Designing an antibody Fv against a prolyl aminopeptidase

An arginine on a loop of the target, a prolyl aminopeptidase from Actinomycetes, meets both acidic and aromatic side chains of the starting antibody Fv. The rest of the site is made largely of other loops and the ends of strands and a helix. Every structure and effect on binding described here is a computed estimate, presumably a sensible one, and none has been measured.

The target, possibly one domain of the enzyme: MQTDSGWVDVPHARIYWEATGNPDGFPVLYLHGGPGSSLGQGGYRKRHDPRRFLTVGLDQRGCGRSTPAAYEDLDHLHDNTTQTLVQDIEAVRKHLGIEQCIVTGAS

The starting design: VH: EVQLQQSGTVLARPGTSVKMSCKASGYTYTNNRIHWVKQRPGQGLEWIGSILMNNGRANYKQKFKGKAKLTAVTSASTAYMEVNSLTNEDSAVYYCTRLDPLKPKAYWGQGTLVTVSA VL: DIQMTQTTSSLSASLGDRVTIGCRASQDIDDWLNWYQQKPDGAVRLLIYYADELGSGVPSRFSGSGSGTHFSLTISNLEQEDIGTYFCHQFYTYPYTFGSGTKLEIK

Here is the predicted structure of the unmutated complex.
């Protein structure tokens, strides 16, 4: 049972990620719900057996432990689009060396 | 089926370095993590570290930081380990291994024997 | 670091015997423990995955049990091919650690 976390630099933000479970397990990428949400206290980790999976969560741009918070950088608030979200997810995926994964989420 | 083929026996002099390889073949999918394990003659297994071949991220047991260097060439499906400043204590068989992410199966290379002698 | 203890360093038994090899962890590792067999020629294979799951292609005369800090490997109906050294391996947290091994000889 391993726990690891960090940030990935993207245009105008740093995206927080955390990984829990088996580092040799199959990767699962959890996406929290929309604006104002976050990874919270990690309840999403209970969805997958940590013995078989490496569960990765990220705080979406402007949320949680990702910086800046939406209220801290109003000049880039419109960057919170679906396209930007996909690009941020891709940055985290590449940083962690994930080629194939299960994608899951709150919605 | 996944196979791990390791480079051949090395005879080395003290103070030099050795770089050995571990080539993965067969179907490998996500998070291709290779672990390295040391076994001195007549002794048990000691974990050195791991490398994620997809991006080259490595983790080391503290005693091997600065002593062993793990690298990977993703396009060749090959992980490397370099052991520097060789002493007699580095004489060992070195294994690479990978745990299957979905099956109760582990893949082990055949081992690379390194002998350090004056 | 988590210390893995195999108090029996060698064991001598007869064909057809039932043997049990013990392994103890210095802290709770849940069931994050594998058993490996190393043949006299150095070849290593997985026998037991996650304390009690039989590895792919491994004969059913091998079984594992335990959780927390106390674990055992049982080999029933010993065969000549079972000669080798048996290691427990914790993969609960880095650095991964192995027991010192139990060498099995058949008289």
């Amino acid at each position: 049972m391993q726990t690891d976390s960090g940030w990935v630099d993207v245009p105008h933000a740093r995206i927080y990620w955390e990984a829990t479970g088996n580092p040799d397990g199959f990767p699962v990428l959890y996406l929290h719900g929309g604006p104002g949400s976050s990874l919270g206290q990690g309840g999403y980790r209970k969805r997958h057996d940590p013995r078989r999976f490496l569960t990765v969560g990220l705080d979406q741009r402007g949320c949680g432990r990702s910086t800046p918070a939406a209220y801290e950088d109003l000049d880039h608030l419109h960057d919170n689009t679906t396209q930007t979200l996909v690009q941020d997810i891709e940055a985290v995926r590449k940083h962690l060396g994930i080629e194939q994964c299960i994608v899951t989420g709150a919605s | 089926e996944v196979q791990l083929q390791q480079s051949g026996t090395v005879l080395a002099r003290p103070g030099t370095s050795v770089k050995m390889s571990c080539k993965a073949s067969g179907y490998t999918y996500t998070n291709n993590r290779i672990h390295w394990v040391k076994q001195r003659p007549g002794q048990g297994l000691e974990w050195i570290g791991s490398i994620l071949m997809n991006n080259g991220r490595a983790n080391y047991k503290q005693k091997f930081k600065g002593k062993a260097k793990l690298t990977a060439v993703t396009s060749a499906s090959t992980a490397y380990m370099e052991v520097n400043s060789l002493t007699n204590e580095d004489s060992a068989v070195y294994y690479c291994t990978r745990l299957d992410p979905l099956k109760p199966k582990a893949y082990w290379g055949q081992g690379t024997l390194v002998t350090v002698s004056a | 670091d988590i210390q893995m203890t195999q108090t029996t360093s060698s064991l001598s038994a007869s064909l057809g015997d039932r043997v049990t090899i013990g392994c103890r962890a210095s802290q709770d590792i849940d069931d994050w423990l594998n058993w490996y067999q190393q043949k006299p020629d150095g070849a290593v294979r997985l026998l037991i995955y996650y304390a009690d799951e039989l590895g792919s292609g491994v004969p059913s005369r091998f079984s594992g049990s335990g959780s927390g800090t106390h674990f055992s490997l049982t080999i029933s109906n010993l065969e000549q091919e079972d000669i080798g050294t048996y290691f427990c391996h914790q993969f609960y947290t880095y650095p991964y650690t192995f027991g010192s091994g139990t060498k099995l000889e058949i008289k």

Binder residues are marked VH or VL and numbered sequentially along each chain; unmarked residues belong to the target. The arginine is R51, which forms salt bridges with VL D31 and VL E53 and lies against VL W32 and VL Y50. Elsewhere, VH H35 hydrogen-bonds to D24, CDR-H3 covers D24 to F26, and CDR-H2 sits by G97. A script makes each edit to the best design so far, called the incumbent.

What happens when VL W32F puts a smaller aromatic ring in CDR-L1? The edit is predicted to be harmful. The tryptophan rests against M1, G21, N22, P50 and R51, bridging separate stretches of the target. With phenylalanine the binder cannot be placed reliably, so there are no new contacts to compare. The starting design remains the incumbent.

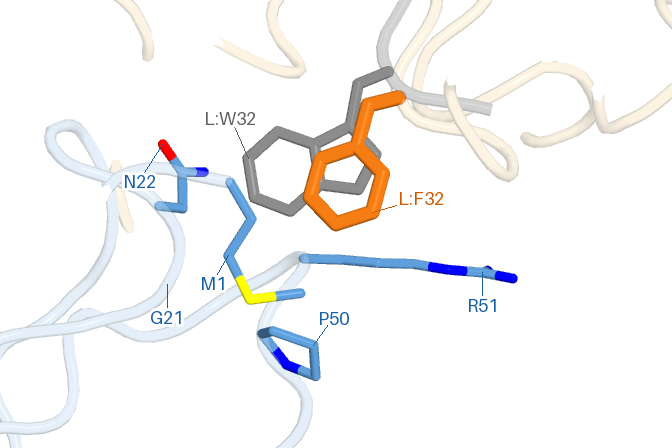
VL W32F beside M1, G21, N22, P50 and R51, with the old side chain gray, the new one orange and the target's residues blue. Throughout, dashed lines are the polar contacts of just the one model drawn; the discussion ignores those that don't recur across predictions.

Does VH N32H, in CDR-H1, make a difference? The calculation has no real preference, and the incumbent stays. Neither asparagine nor histidine keeps in contact with the target. Nearby, VH N31 gains a hydrogen bond to the Q100 backbone, VH N54 trades its bond to E99 for one to the G97 backbone, and some packing is lost. These small changes may cancel out.

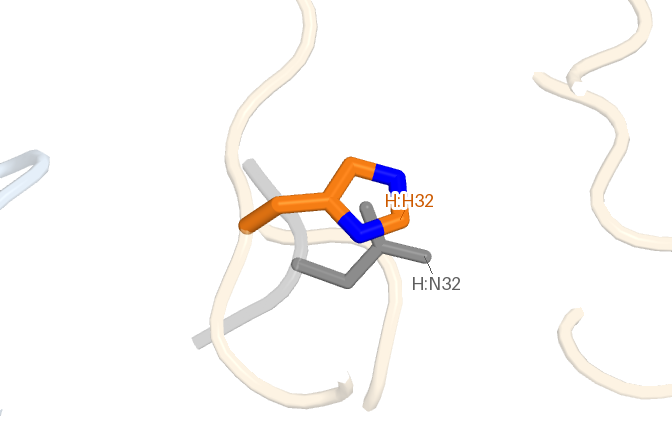
VH N32H, with no target residue near enough to be drawn.

How does the design fare when VL E53S removes a negative charge from CDR-L2? It is superior by the score and becomes the incumbent. The glutamate forms salt bridges with R51 and R52, whereas the serine has no lasting contact. Meanwhile VH L102 settles against R52, VH P101 meets D24, and VH N31 bonds to the P23 backbone, although CDR-H1 loses packing on P27 and Q100. Exposed salt bridges often contribute little because water competes for the charges, so releasing R52 toward CDR-H3 may be the better trade.

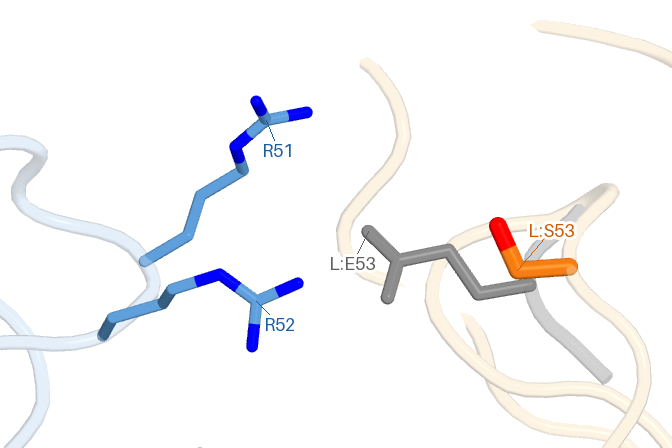
VL E53S with the target's R51 and R52.

What about VH P104L, which replaces a proline in CDR-H3? This edit is predicted to stabilize the complex, and it is carried forward with VL E53S. The proline has no steady hold on the target, and the leucine only grazes R52. So light a touch hardly explains the gain. Proline restricts the backbone, and its removal may let the loop sit more comfortably.

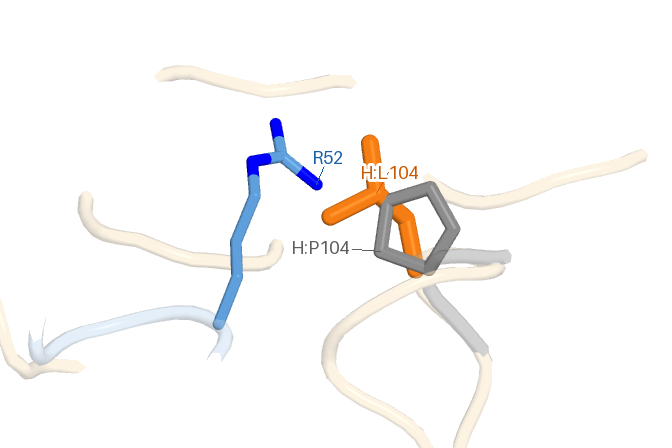
VH P104L with the target's R52.

Can a small polar side chain serve in CDR-L1, as in VL W32N? The calculation strongly disfavors it, and the incumbent is kept. Asparagine hydrogen-bonds to the R51 backbone but gives up the tryptophan's packing on M1, N22, P50 and R51. The binder shifts, with CDR-H1 finding contacts at P27, G97 and E99 while VH P101 and VH L102 let go of R52. The broad ring therefore seems to help set the position of the whole Fv.

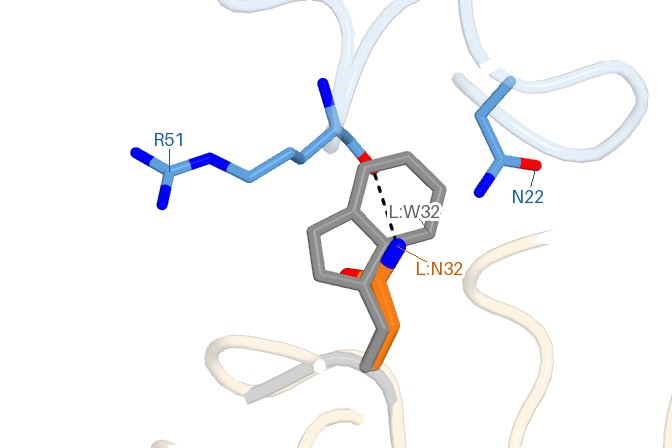
VL W32N with the target's N22 and R51, the old binder laid onto the new pose.

Would VL T93N, a swap between polar residues in CDR-L3, matter? It is predicted to be harmless, but offers no gain and is not kept. Threonine and asparagine both merely brush M1 and Q2, which suggests that little rests on this side chain.

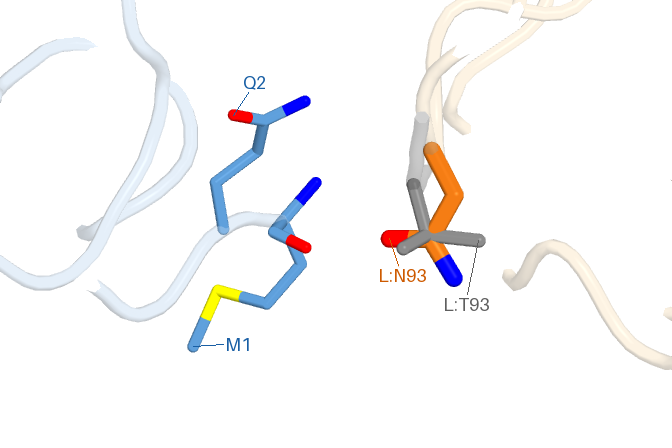
VL T93N with the target's M1 and Q2.

What does VL W32F do now that the incumbent carries VL E53S and VH P104L? It is expected to reduce affinity sharply and is discarded. Phenylalanine still lies against M1, P50 and R51, but it misses N22, and VL Y50 also loses its hydrogen bond to N22. A new backbone bond between VL Y92 and Q2 does not make up the difference. A single ring is probably too small to span the surface that tryptophan covers.

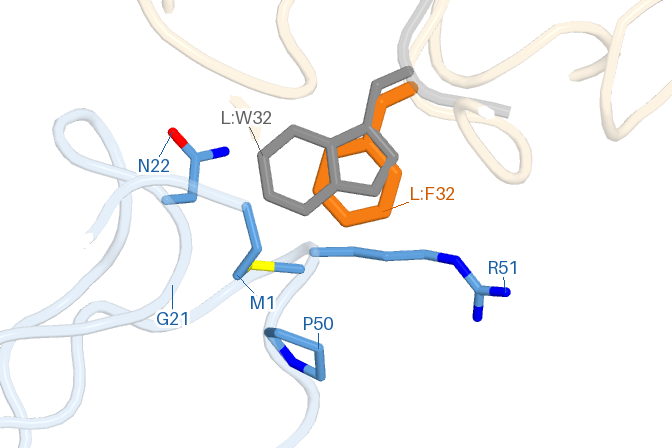
VL W32F among the target's M1, G21, N22, P50 and R51.

How does CDR-H3 take a larger side chain, through VH L99Y? The design is about level with the incumbent by the score, so leucine stays. Tyrosine packs against D24, as leucine does. VH N55 loses its packing on G97, and the bond from VL Y50 to N22 disappears again. Since that bond can go here without a net cost, its loss alone is unlikely to explain the penalty for VL W32F.

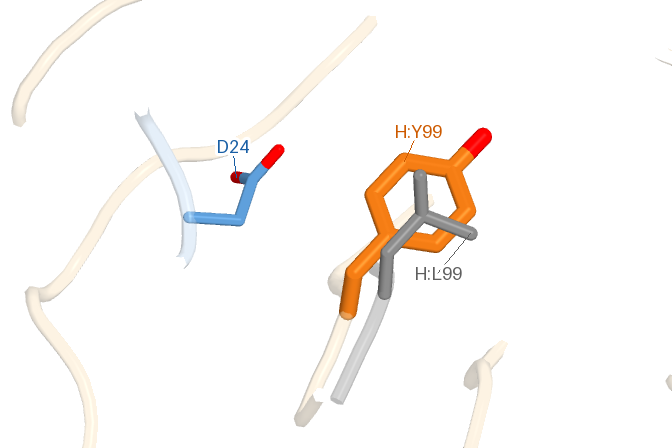
VH L99Y with the target's D24.

What if VH L102E brings a negative charge into CDR-H3? Predicted affinity hardly moves, and the edit is dropped. Leucine lies against F26 and R52, while glutamate only skims R52, and the VH P101 backbone loses its hydrogen bond to that arginine. An acid near an arginine does not guarantee a salt bridge, and none appears. The contacts do not show why the lost packing costs so little.

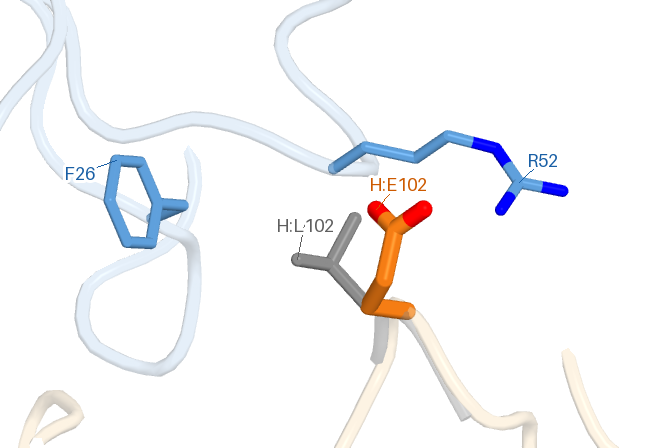
VH L102E with the target's F26 and R52.

What comes of exchanging a charge for a ring in CDR-H1, with VH R33F? The edit is predicted to destabilize the complex, so arginine is retained. In the incumbent it hydrogen-bonds to the P23 backbone, whereas phenylalanine can only lean on that proline. A backbone carbonyl benefits from a hydrogen-bond donor, and nonpolar contact appears to be a poor substitute here.

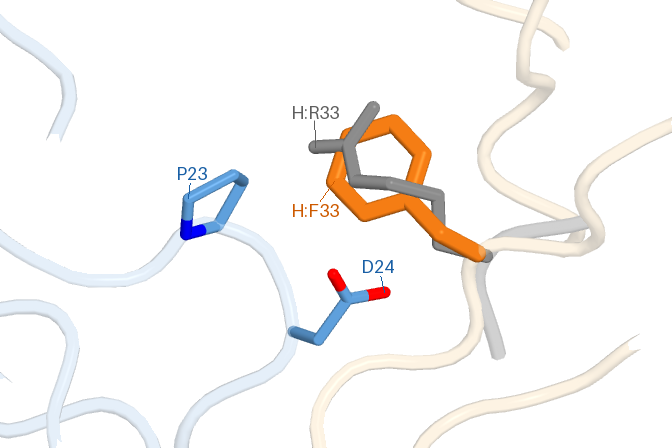
VH R33F with the target's P23 and D24.

Does removing a whole side chain from CDR-H1, by VH Y27G, change the result? It is predicted to be harmless, though the incumbent keeps its place. The tyrosine makes only glancing contact with Q100, and glycine has no regular contact. VH N31 gains a bond to the D24 backbone as VH N55 loses its packing on G97. The ring seems to add little to the interface.

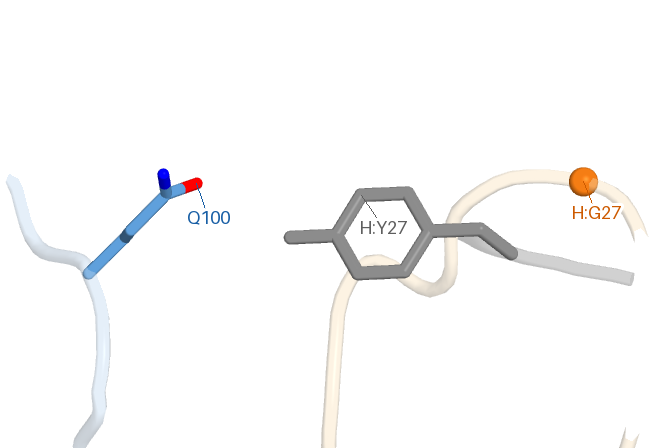
VH Y27G with the target's Q100.

How does VH L102F, an aromatic choice in CDR-H3, compare? The calculation favors neither design, and leucine remains. Phenylalanine keeps the contacts with F26 and R52 and extends to F53, while the backbone bond from VH P101 to R52 is lost. With leucine, glutamate and phenylalanine faring alike, this position looks tolerant even though it touches the target.

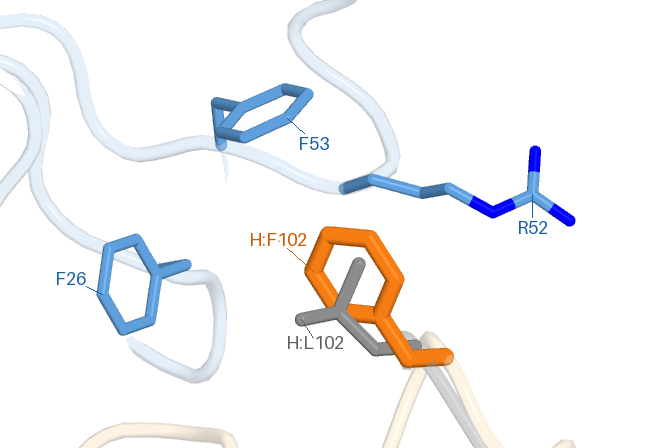
VH L102F with the target's F26, R52 and F53.

What follows when VH Y29H changes the type of ring in CDR-H1? The complex is predicted to be about as stable as before, and the edit is left behind. Tyrosine rests on F26, whereas histidine lies against Q100 and hydrogen-bonds to it. The two arrangements may be of similar worth.

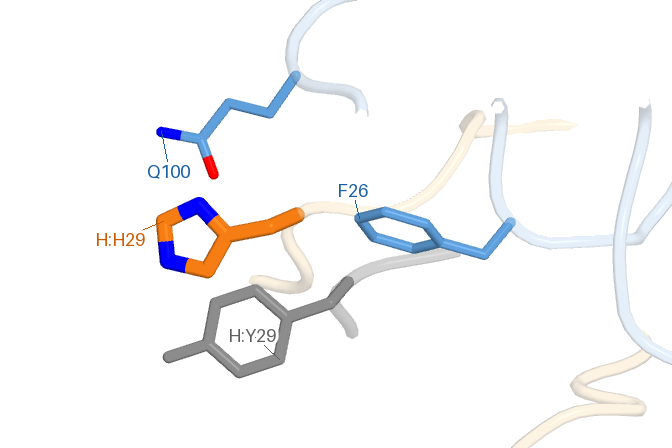
VH Y29H with the target's F26 and Q100.

How does CDR-H2 respond to VH L52N, a polar side chain of similar size? The edit is expected to enhance affinity, and this design becomes the incumbent. Leucine scarcely reaches L96 and G97, but asparagine hydrogen-bonds to the backbone of both and packs against G97. Its neighbors adjust too: VH N55 bonds to the L96 backbone, and VH R57 gives up a salt bridge with D4 for a hydrogen bond to H95. The bond from VH P101 to R52 is lost. Helix ends often expose unpaired backbone groups, which plausibly explains why an amide suits this spot better than a hydrocarbon.

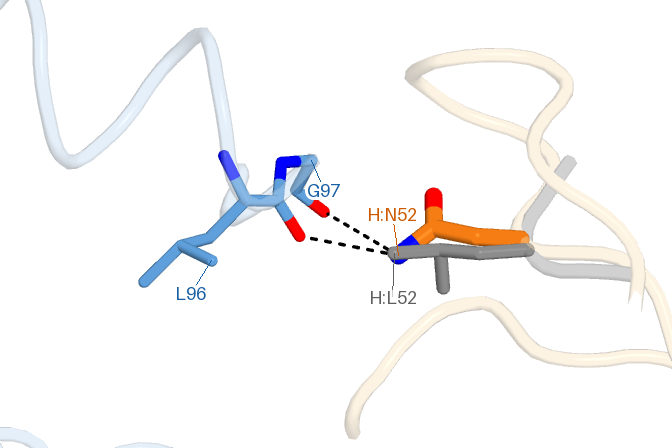
VH L52N with the target's L96 and G97.

Is anything changed by the positive charge that VH T28K adds to CDR-H1? By the score, very little, and the edit is not adopted. Neither threonine nor lysine holds a contact with the target. VH N31 picks up a bond to the G25 backbone, while VH Y29 leaves F26 and VH N55 loses its bond to L96, apparently with no net effect.

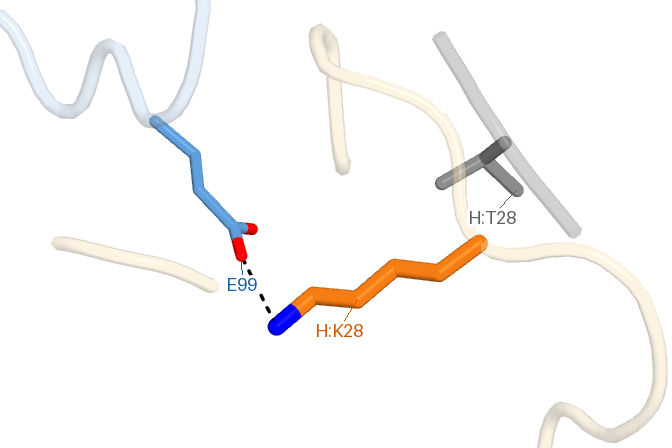
VH T28K with the target's E99.

What about VL W32Y, which gives CDR-L1 a ring bearing a hydroxyl? This design is far inferior by the score, and tryptophan stays. Tyrosine keeps M1 and R51 but loses N22 and P50. In VH, contacts with F26 and P23 lapse, and VH R57 trades its new bond to H95 for the old salt bridge with D4. Every replacement at this position that can be placed lacks the packing on N22, suggesting that the reach of the fused rings matters more than aromatic character alone.

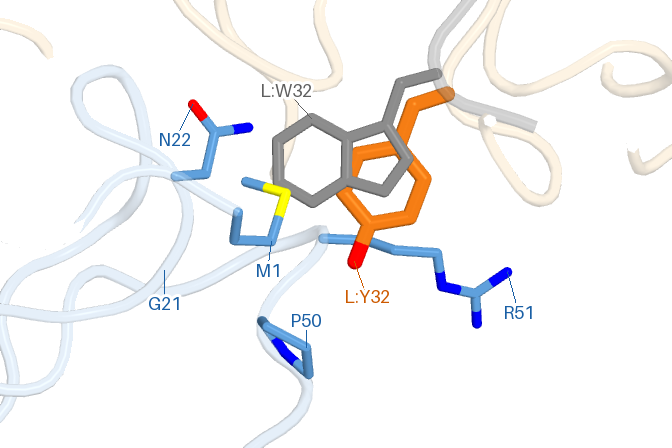
VL W32Y among the target's M1, G21, N22, P50 and R51.

Does VL T93N behave differently with VH L52N in place? Once more it is predicted to be harmless without being helpful, and threonine is kept. Either side chain makes only faint contact with M1, as might be expected at the rim of the site.

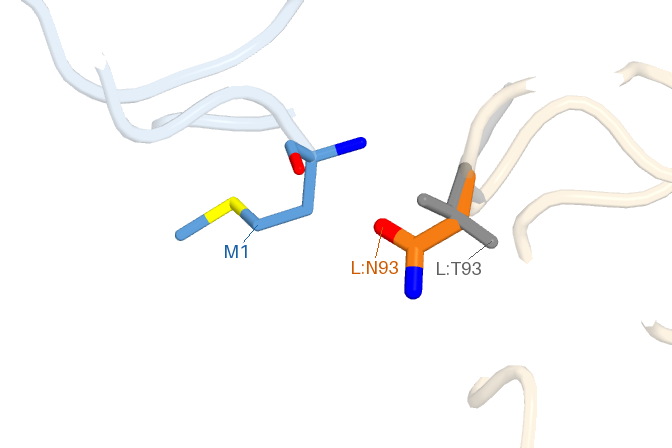
VL T93N with the target's M1.

The best design overall carries VL E53S, VH P104L and VH L52N. The calculation strongly favors it over the start, and its interface is predicted with moderate confidence.

Its sequence: VH: EVQLQQSGTVLARPGTSVKMSCKASGYTYTNNRIHWVKQRPGQGLEWIGSINMNNGRANYKQKFKGKAKLTAVTSASTAYMEVNSLTNEDSAVYYCTRLDPLKLKAYWGQGTLVTVSA VL: DIQMTQTTSSLSASLGDRVTIGCRASQDIDDWLNWYQQKPDGAVRLLIYYADSLGSGVPSRFSGSGSGTHFSLTISNLEQEDIGTYFCHQFYTYPYTFGSGTKLEIK

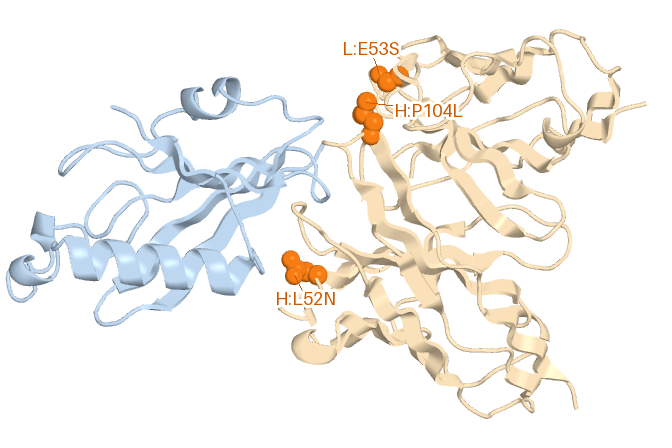
The whole final complex, with the target pale blue, the binder pale orange and the side chains that differ from the start as orange spheres.

Against this target, the predictions favor above all a tryptophan at VL 32, spanning M1, N22, P50 and R51. They also favor polar partners for the target's backbone: asparagine at VH 52 for L96 and G97, and arginine over phenylalanine at VH 33 near P23, although that arginine has no steady contact in the final model. Near R52 they prefer serine to glutamate at VL 53 and leucine to proline at VH 104, for less certain reasons. The modelled interface also includes VL D31 and VL Y50 at R51, VH H35 and VL Y96 at D24, and VH N54, VH N55 and VH R57 along H95 to G97, though no edit tests these.

The substitutions tried at VH 27, 28, 29, 32, 99 and 102 and at VL 93 make little predicted difference. The changes to avoid, by these predictions, are a nonpolar ring in place of the donor at VH 33 and a smaller side chain at VL 32, even an aromatic one.